# Side-chain preferences at a minibinder interface with a Chloroflexota thioredoxin

The target is thioredoxin from an unclassified member of the Chloroflexota.

Target sequence: MRGPIQVTERTFEREVLQPAVPVLVDFWASWCPSCRALAPALDEVSREEADRLKVVKIDVDRDPVLADRYGVDGLPTLILFQHGREVGRVVGALPKHALLAHFGKHLIPVSAA

Starting binder, the first baseline: NEDEEIKGLKIKDPRLKRRLRRIRRSLKASGDKKGLKLFRKLLKRLRDVEDEEGFEGAMKQFREEAEQ

Here is the predicted structure of the unmutated complex.
């Protein structure tokens, strides 16, 4: 399993809007200490939940159009997409358990019944 | 005041000014005092910048200093 994928405006539709699984997007910047503090938790979530969730990162300095489009003001901002639509967001760095608690309510297992 | 300073920059492109406002808001929200000092330095450098090339050069310097 790999860590979060870097996404740009060019790849956004393919990597975020089209996947069948939910996609958690981390809007970040290299000058943001809280974003760096979040990275280990996101790496763990990405690996541990790979079957149920895709995790990607967007650098707001290199892709400001995407940050503008989704109204991203504070960093880090985490936005969960499901079927190409935003279904939840959190601003700020959270520990792993809080990320899973907040976004887990949107992760309906495809094979579960 | 910093909003007025950004508004008064010689650069006309509102998307570039919006990037600066996002940086300021994020640094204030996180309480990043070092980052805010570097941002003030960035604004001072931008006072005389008139084109996008100069803007991106100043931004590169800001990012490099903030990453240290």

The structures and binding effects described here are all computed; none has been measured.

## Binder helix 2 along the target's V72–L75 loop

The first mutant carries a single mutation, R25K. It is computed to be neutral, so the starting design remains the baseline. R25 sits on binder helix 2, where it packs against target D73 and forms a salt bridge with it. K25 does both as well. The likely reason for the unchanged result is that lysine keeps the positive charge that faces this aspartate.

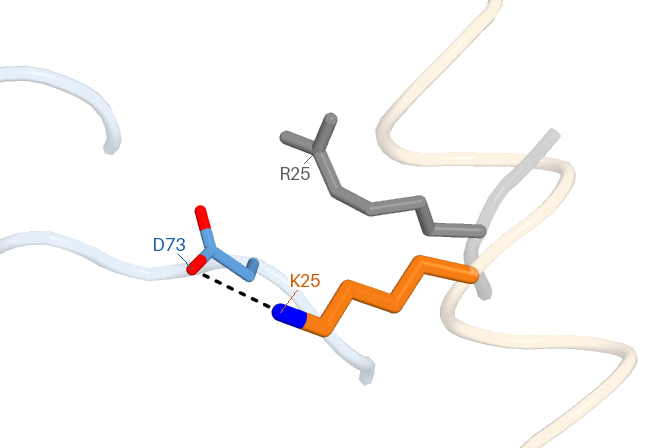
Close-up of R25K beside target D73, with the old side chain in gray, the new one in orange and the target in blue. The close-ups each come from a single predicted structure, whose polar contacts are dashed; the discussion ignores those that don't recur across predictions.

The next mutant combines R22V and S26G, both on helix 2. The pair is computed to be unfavorable, and the baseline stands. In the baseline, R22 packs on target V60 and D73, forms a salt bridge with D68 and hydrogen-bonds to the backbone of V72. S26 packs on W31 and L75 and hydrogen-bonds to the backbone of L75. The mutant has no reliable predicted placement, so its new contacts cannot be read. Valine has no charge for D68 and glycine has no hydroxyl for L75, so either loss could contribute; the pair does not separate them.

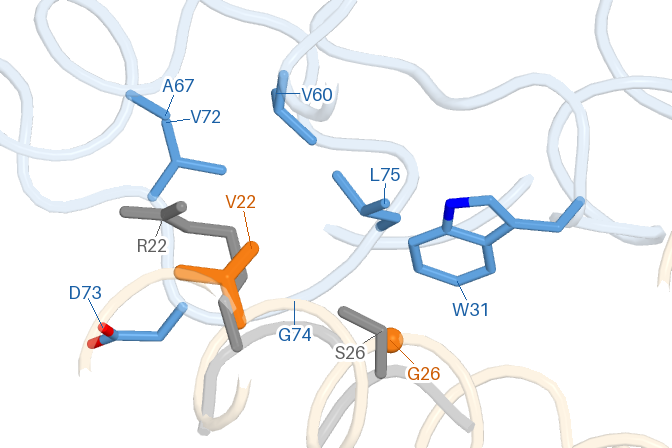
Close-up of R22V and S26G, with target residues W31, V60, A67, V72, D73, G74 and L75.

R19E and S26A come together in the following mutant. This combination, too, is computed to be unfavorable, and the baseline is kept. R19 lies near the start of the helix 2 contact surface, packing on target P64 and hydrogen-bonding to the backbone of D61. S26 has the L75 contacts already described. Again the model offers no dependable pose. Glutamate places a negative charge in a region that contains target D61 and D68, while alanine lacks the serine hydroxyl. Both changes are plausible causes, and neither can be singled out.

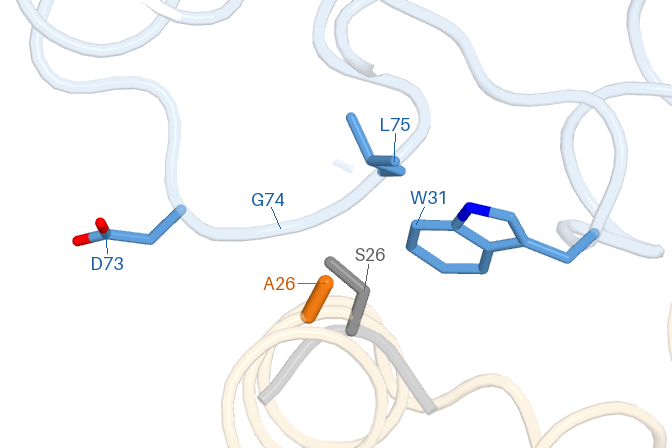
Close-up of S26A, with target residues W31, D73, G74 and L75.

R22Y is tested alone. It is computed to be neutral, with no clear gain or loss, and the baseline does not change. Y22 keeps the hydrogen bond to the V72 backbone and now packs on target W31, but it gives up the salt bridge with D68 and the packing on V60 and D73. Other contacts shift too. Binder S30 gains a hydrogen bond to the L75 backbone, and binder D32 gains hydrogen bonds to target S34 and its backbone. Meanwhile R18 loses its salt bridge with D68, R25 its packing on D73, and S26 its packing on L75. A reasonable inference is that the new aromatic and polar contacts roughly offset the lost ones.

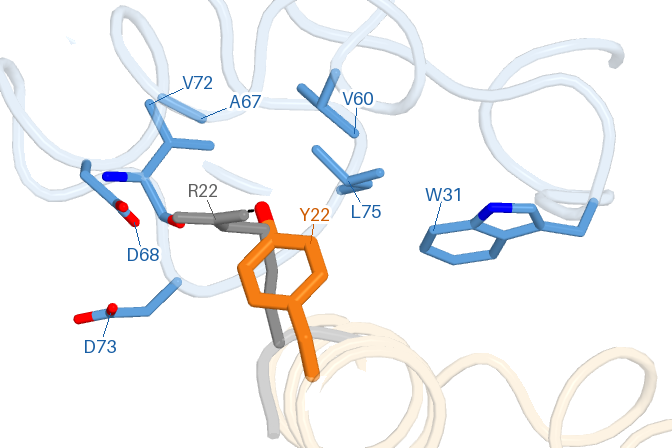
Close-up of R22Y, with target residues W31, V60, A67, D68, V72, D73 and L75.

## Binder helix 4 beside W31 and D61

The mutation R63K moves attention to binder helix 4. It is computed to be neutral, and the baseline is retained. R63 packs on target W31 but also lies close to target R62, which carries the same charge. K63 still packs on W31, and it adds packing and a salt bridge with target D61. That looks like an improvement on paper, yet the prediction shows no clear benefit, and the contacts alone do not explain why.

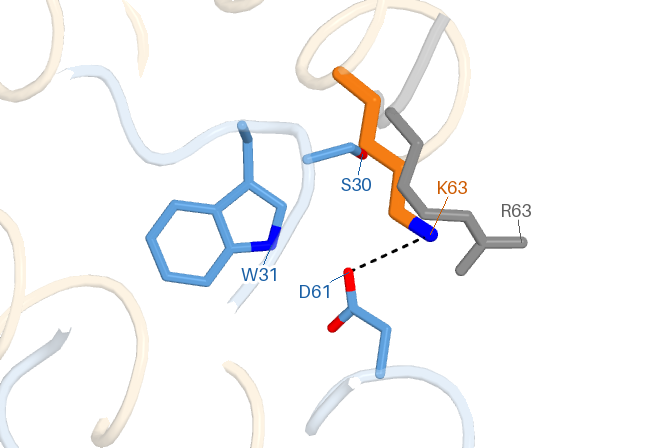
Close-up of R63K, with target residues S30, W31 and D61.

## The charged edge of helix 2, from D61 to D73

R19N and R25H form the next mutant. Together they are computed to be neutral, leaving the baseline in place. N19 loses the packing on P64 and the hydrogen bond to the D61 backbone, but it hydrogen-bonds to D61 itself. H25 has only slight contact with target D73 and G74, without the salt bridge that R25 makes. Elsewhere, R22 gains packing on V72. The result suggests that this edge tolerates a small polar residue at position 19 and a weaker contact at position 25, at least when the two occur together.

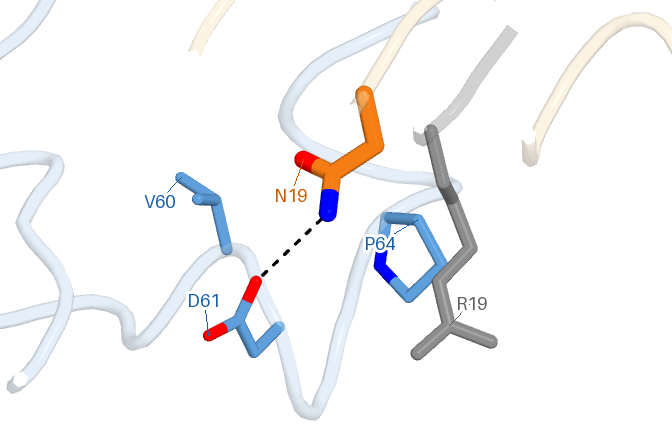
Close-up of R19N, with target residues V60, D61 and P64.

Another pair follows: R22E with R25P. It is computed to be unfavorable, and the baseline carries on. The mutations replace two arginines that face target D68 and D73 in the baseline. The mutant lacks a trustworthy modelled pose. E22 would bring a negative charge toward acidic residues, and proline is poorly suited to the middle of a helix. Either effect may be responsible, and the pair cannot divide the blame.

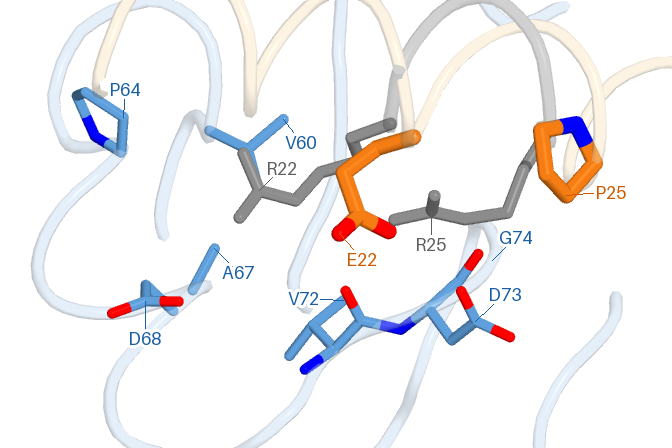
Close-up of R22E and R25P, with target residues V60, P64, A67, D68, V72, D73 and G74.

R25E and R63H are then combined, one on each binder helix. The double mutant is computed to be unfavorable and is not carried forward. In the baseline, R25 pairs with target D73, and R63 packs on W31. With no reliable placement for either new residue, the contacts do not show which change matters. E25 reverses the charge facing D73, while H63 is smaller than arginine and less reliably charged, so each is a possible weakness.

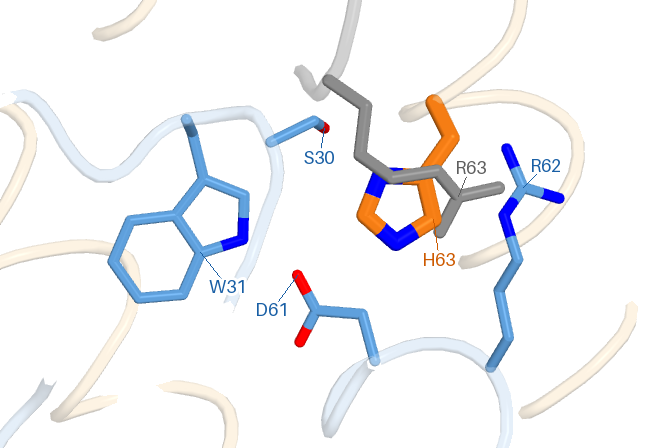
Close-up of R63H, with target residues S30, W31, D61 and R62.

## The center of helix 2 over W31

S26G and L27P change two neighboring positions on helix 2. This mutant is computed to be unfavorable, and the baseline remains. Both original residues pack on target W31, which directly precedes C32 in thioredoxin's redox-active site. S26 also reaches the L75 backbone. The model cannot place the mutant convincingly. Proline is likely to disturb the helix that presents these side chains, but glycine's loss of the serine side chain may also contribute.

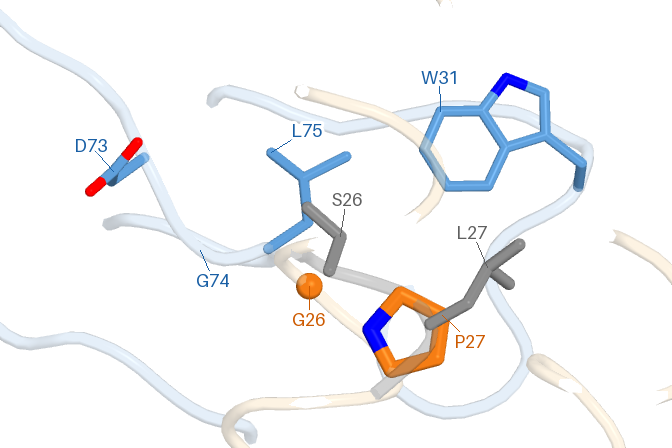
Close-up of S26G and L27P, with target residues W31, D73, G74 and L75.

R25E now appears without a partner. Alone, it is computed to be neutral, and the baseline is unchanged. E25 has little contact with target D73, whereas R25 packs on it and pairs with its charge. Losing that salt bridge therefore seems to cost little here. This also sheds light on the earlier double mutant: R25E by itself does not reproduce the unfavorable result, which points toward R63H or toward the combination of the two.

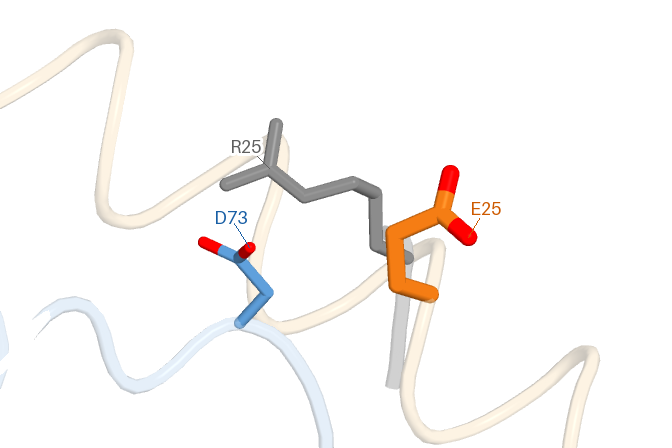
Close-up of R25E beside target D73.

I23E is a single mutation on the face of helix 2 that meets W31. It is computed to be unfavorable, so I23 stays in the baseline. I23 packs on the target's W31 with a purely nonpolar side chain. The mutant has no confidently predicted pose, but the chemistry offers a simple inference: glutamate puts a charge where the baseline has a greasy contact with an aromatic ring.

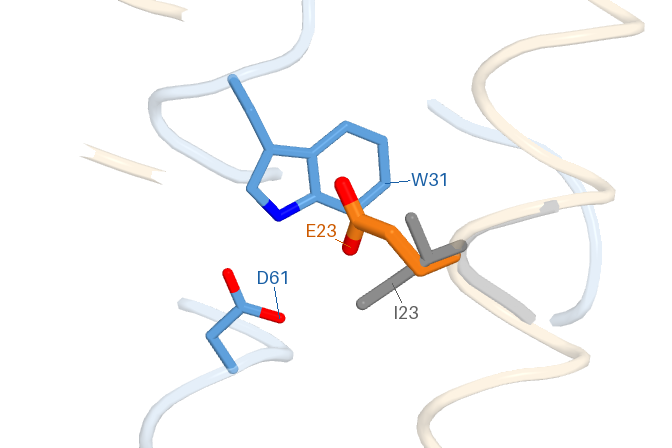
Close-up of I23E, with the variant laid onto the earlier design's pose beside target W31 and D61.

R22G removes nearly the whole side chain at position 22. It is computed to be unfavorable, and R22 is retained. Here the mutation stands alone, so the result bears directly on this position. Glycine cannot supply the baseline's packing on V60 and D73, its salt bridge with D68 or its side-chain hydrogen bond to the V72 backbone. No dependable pose is available to show what replaces them. Together with the neutral R22Y, this suggests that position 22 needs a substantial side chain, though not necessarily a charged one.

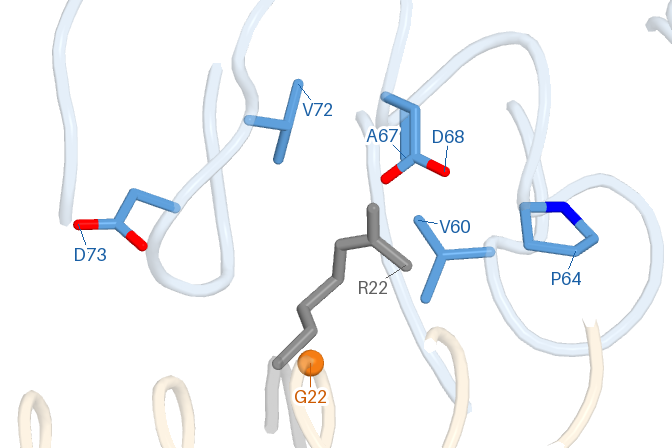
Close-up of R22G, with target residues V60, P64, A67, D68, V72 and D73.

R25F places an aromatic residue opposite D73. It is computed to be favorable, and F25 becomes part of the new baseline. The salt bridge with target D73 disappears, but F25 packs on both D73 and the neighboring G74. Since lysine and glutamate at this position are both neutral when tested alone, charge appears to matter little. The broader nonpolar surface of phenylalanine is a plausible source of the gain.

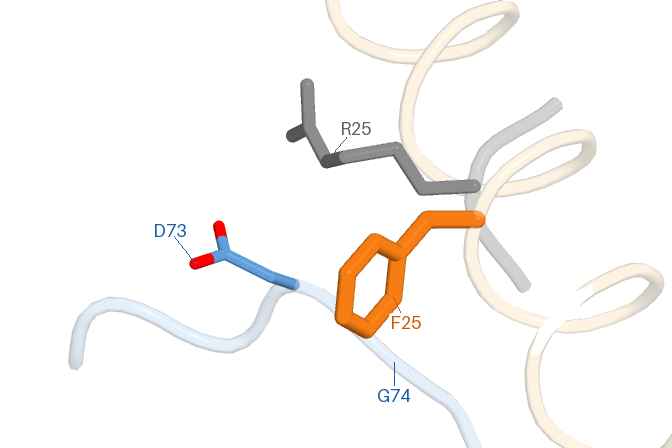
Close-up of R25F, with target residues D73 and G74.

## Both helices, from L75 to S30

With F25 in place, the next mutant adds S26T on helix 2 and E67M on helix 4. The pair is computed to be strongly favorable, and both mutations enter the baseline. T26 preserves every listed contact of S26: packing on target W31 and L75, and the hydrogen bond to the L75 backbone. M67 keeps the packing on target S30 but loses E67's hydrogen bond to it. Threonine's extra methyl group and methionine's uncharged side chain may both help, but the size of the gain cannot be assigned to either one.

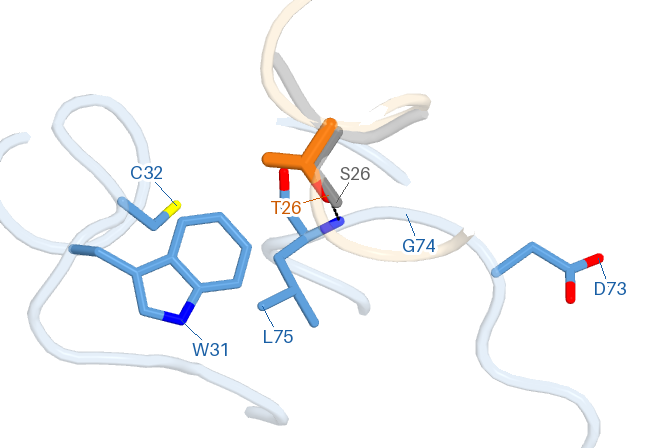
Close-up of S26T, with target residues W31, C32, D73, G74 and L75.

## The W31 contact surface

I23V trims the side chain at position 23. It is computed to be neutral, and the baseline keeps I23. V23 still packs on target W31. Unlike glutamate, valine stays nonpolar, which probably explains why the slightly smaller side chain is tolerated.

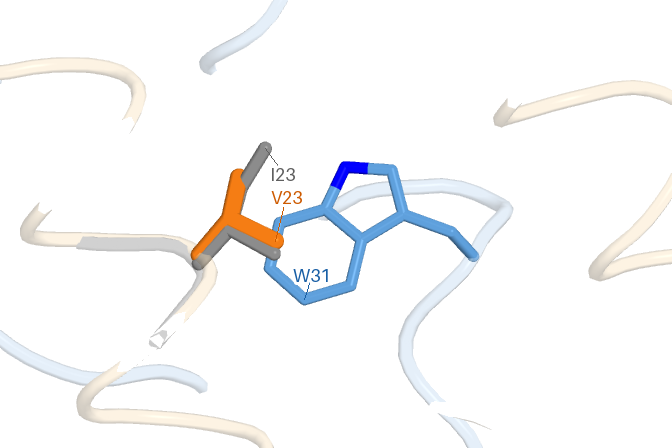
Close-up of I23V beside target W31.

L27Y exchanges one large side chain for another, this time with an aromatic ring and a hydroxyl. It is computed to be favorable, and Y27 joins the baseline. L27 packs on target W31; Y27 does the same and adds a hydrogen bond to the W31 backbone. The most direct inference is that tyrosine retains the nonpolar contact while providing a polar one.

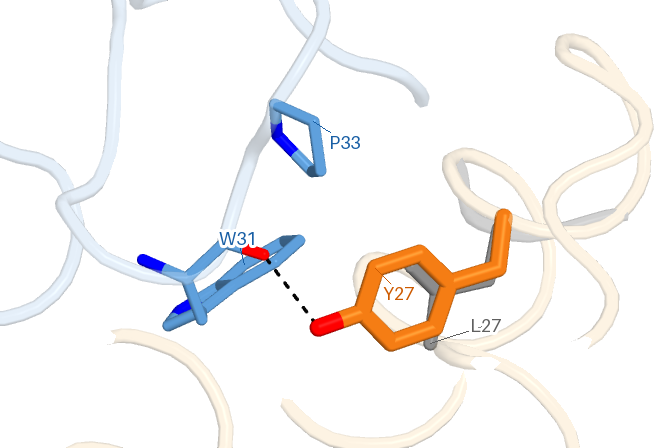
Close-up of L27Y, with target residues W31 and P33.

## The completed interface

The overall best design is this last baseline, which carries R25F, S26T, L27Y and E67M. Relative to the starting binder, it is computed to be strongly favorable, with a confidently predicted interface.

Final binder: NEDEEIKGLKIKDPRLKRRLRRIRFTYKASGDKKGLKLFRKLLKRLRDVEDEEGFEGAMKQFREEAMQ

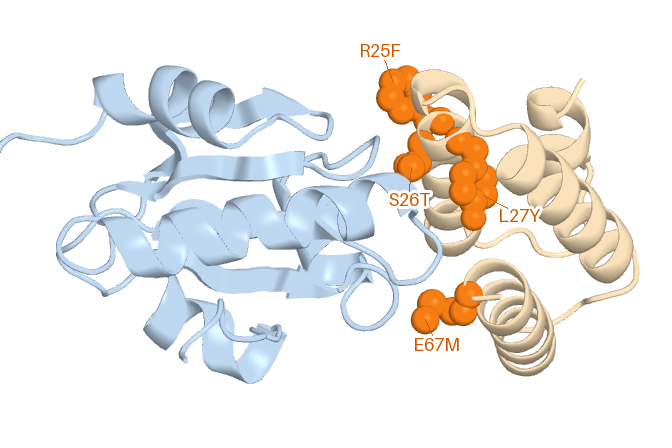
The whole final complex, with the target in pale blue, the binder in pale orange and the side chains that differ from the start shown as orange spheres.

## What this target wants from a binder

The predictions favor a binder that covers target W31 with nonpolar and aromatic surface. Position 23 should stay nonpolar: isoleucine and valine serve about equally, while glutamate is unfavorable. Position 27 favors tyrosine, which both packs on W31 and hydrogen-bonds to its backbone. F62 and A66 also pack on W31 in the final model, but they are never varied, so their importance is untested.

Along the V72–L75 loop, position 22 favors a sizeable side chain that can reach the V72 backbone. Arginine and tyrosine both do so, whereas glycine is unfavorable. At position 25, phenylalanine is better than the charged residues tested, despite facing D73. Position 26 seems to need a small side chain with a hydroxyl to reach the L75 backbone, although every test there includes a second mutation. Threonine belongs to the strongly favorable pair with M67, whose own share is equally unresolved.

Around D61 and D68, basic residues are a sensible match. R18 pairs with D68 in the final model but is never varied. Position 63 accepts arginine or lysine, while histidine is doubtful. Position 19 appears to tolerate asparagine, and glutamate there is suspect only as part of a pair.

The predictions advise against a charge over W31 and against stripping position 22 to glycine. Proline within helix 2 is also best avoided, though it is only ever tested alongside another mutation.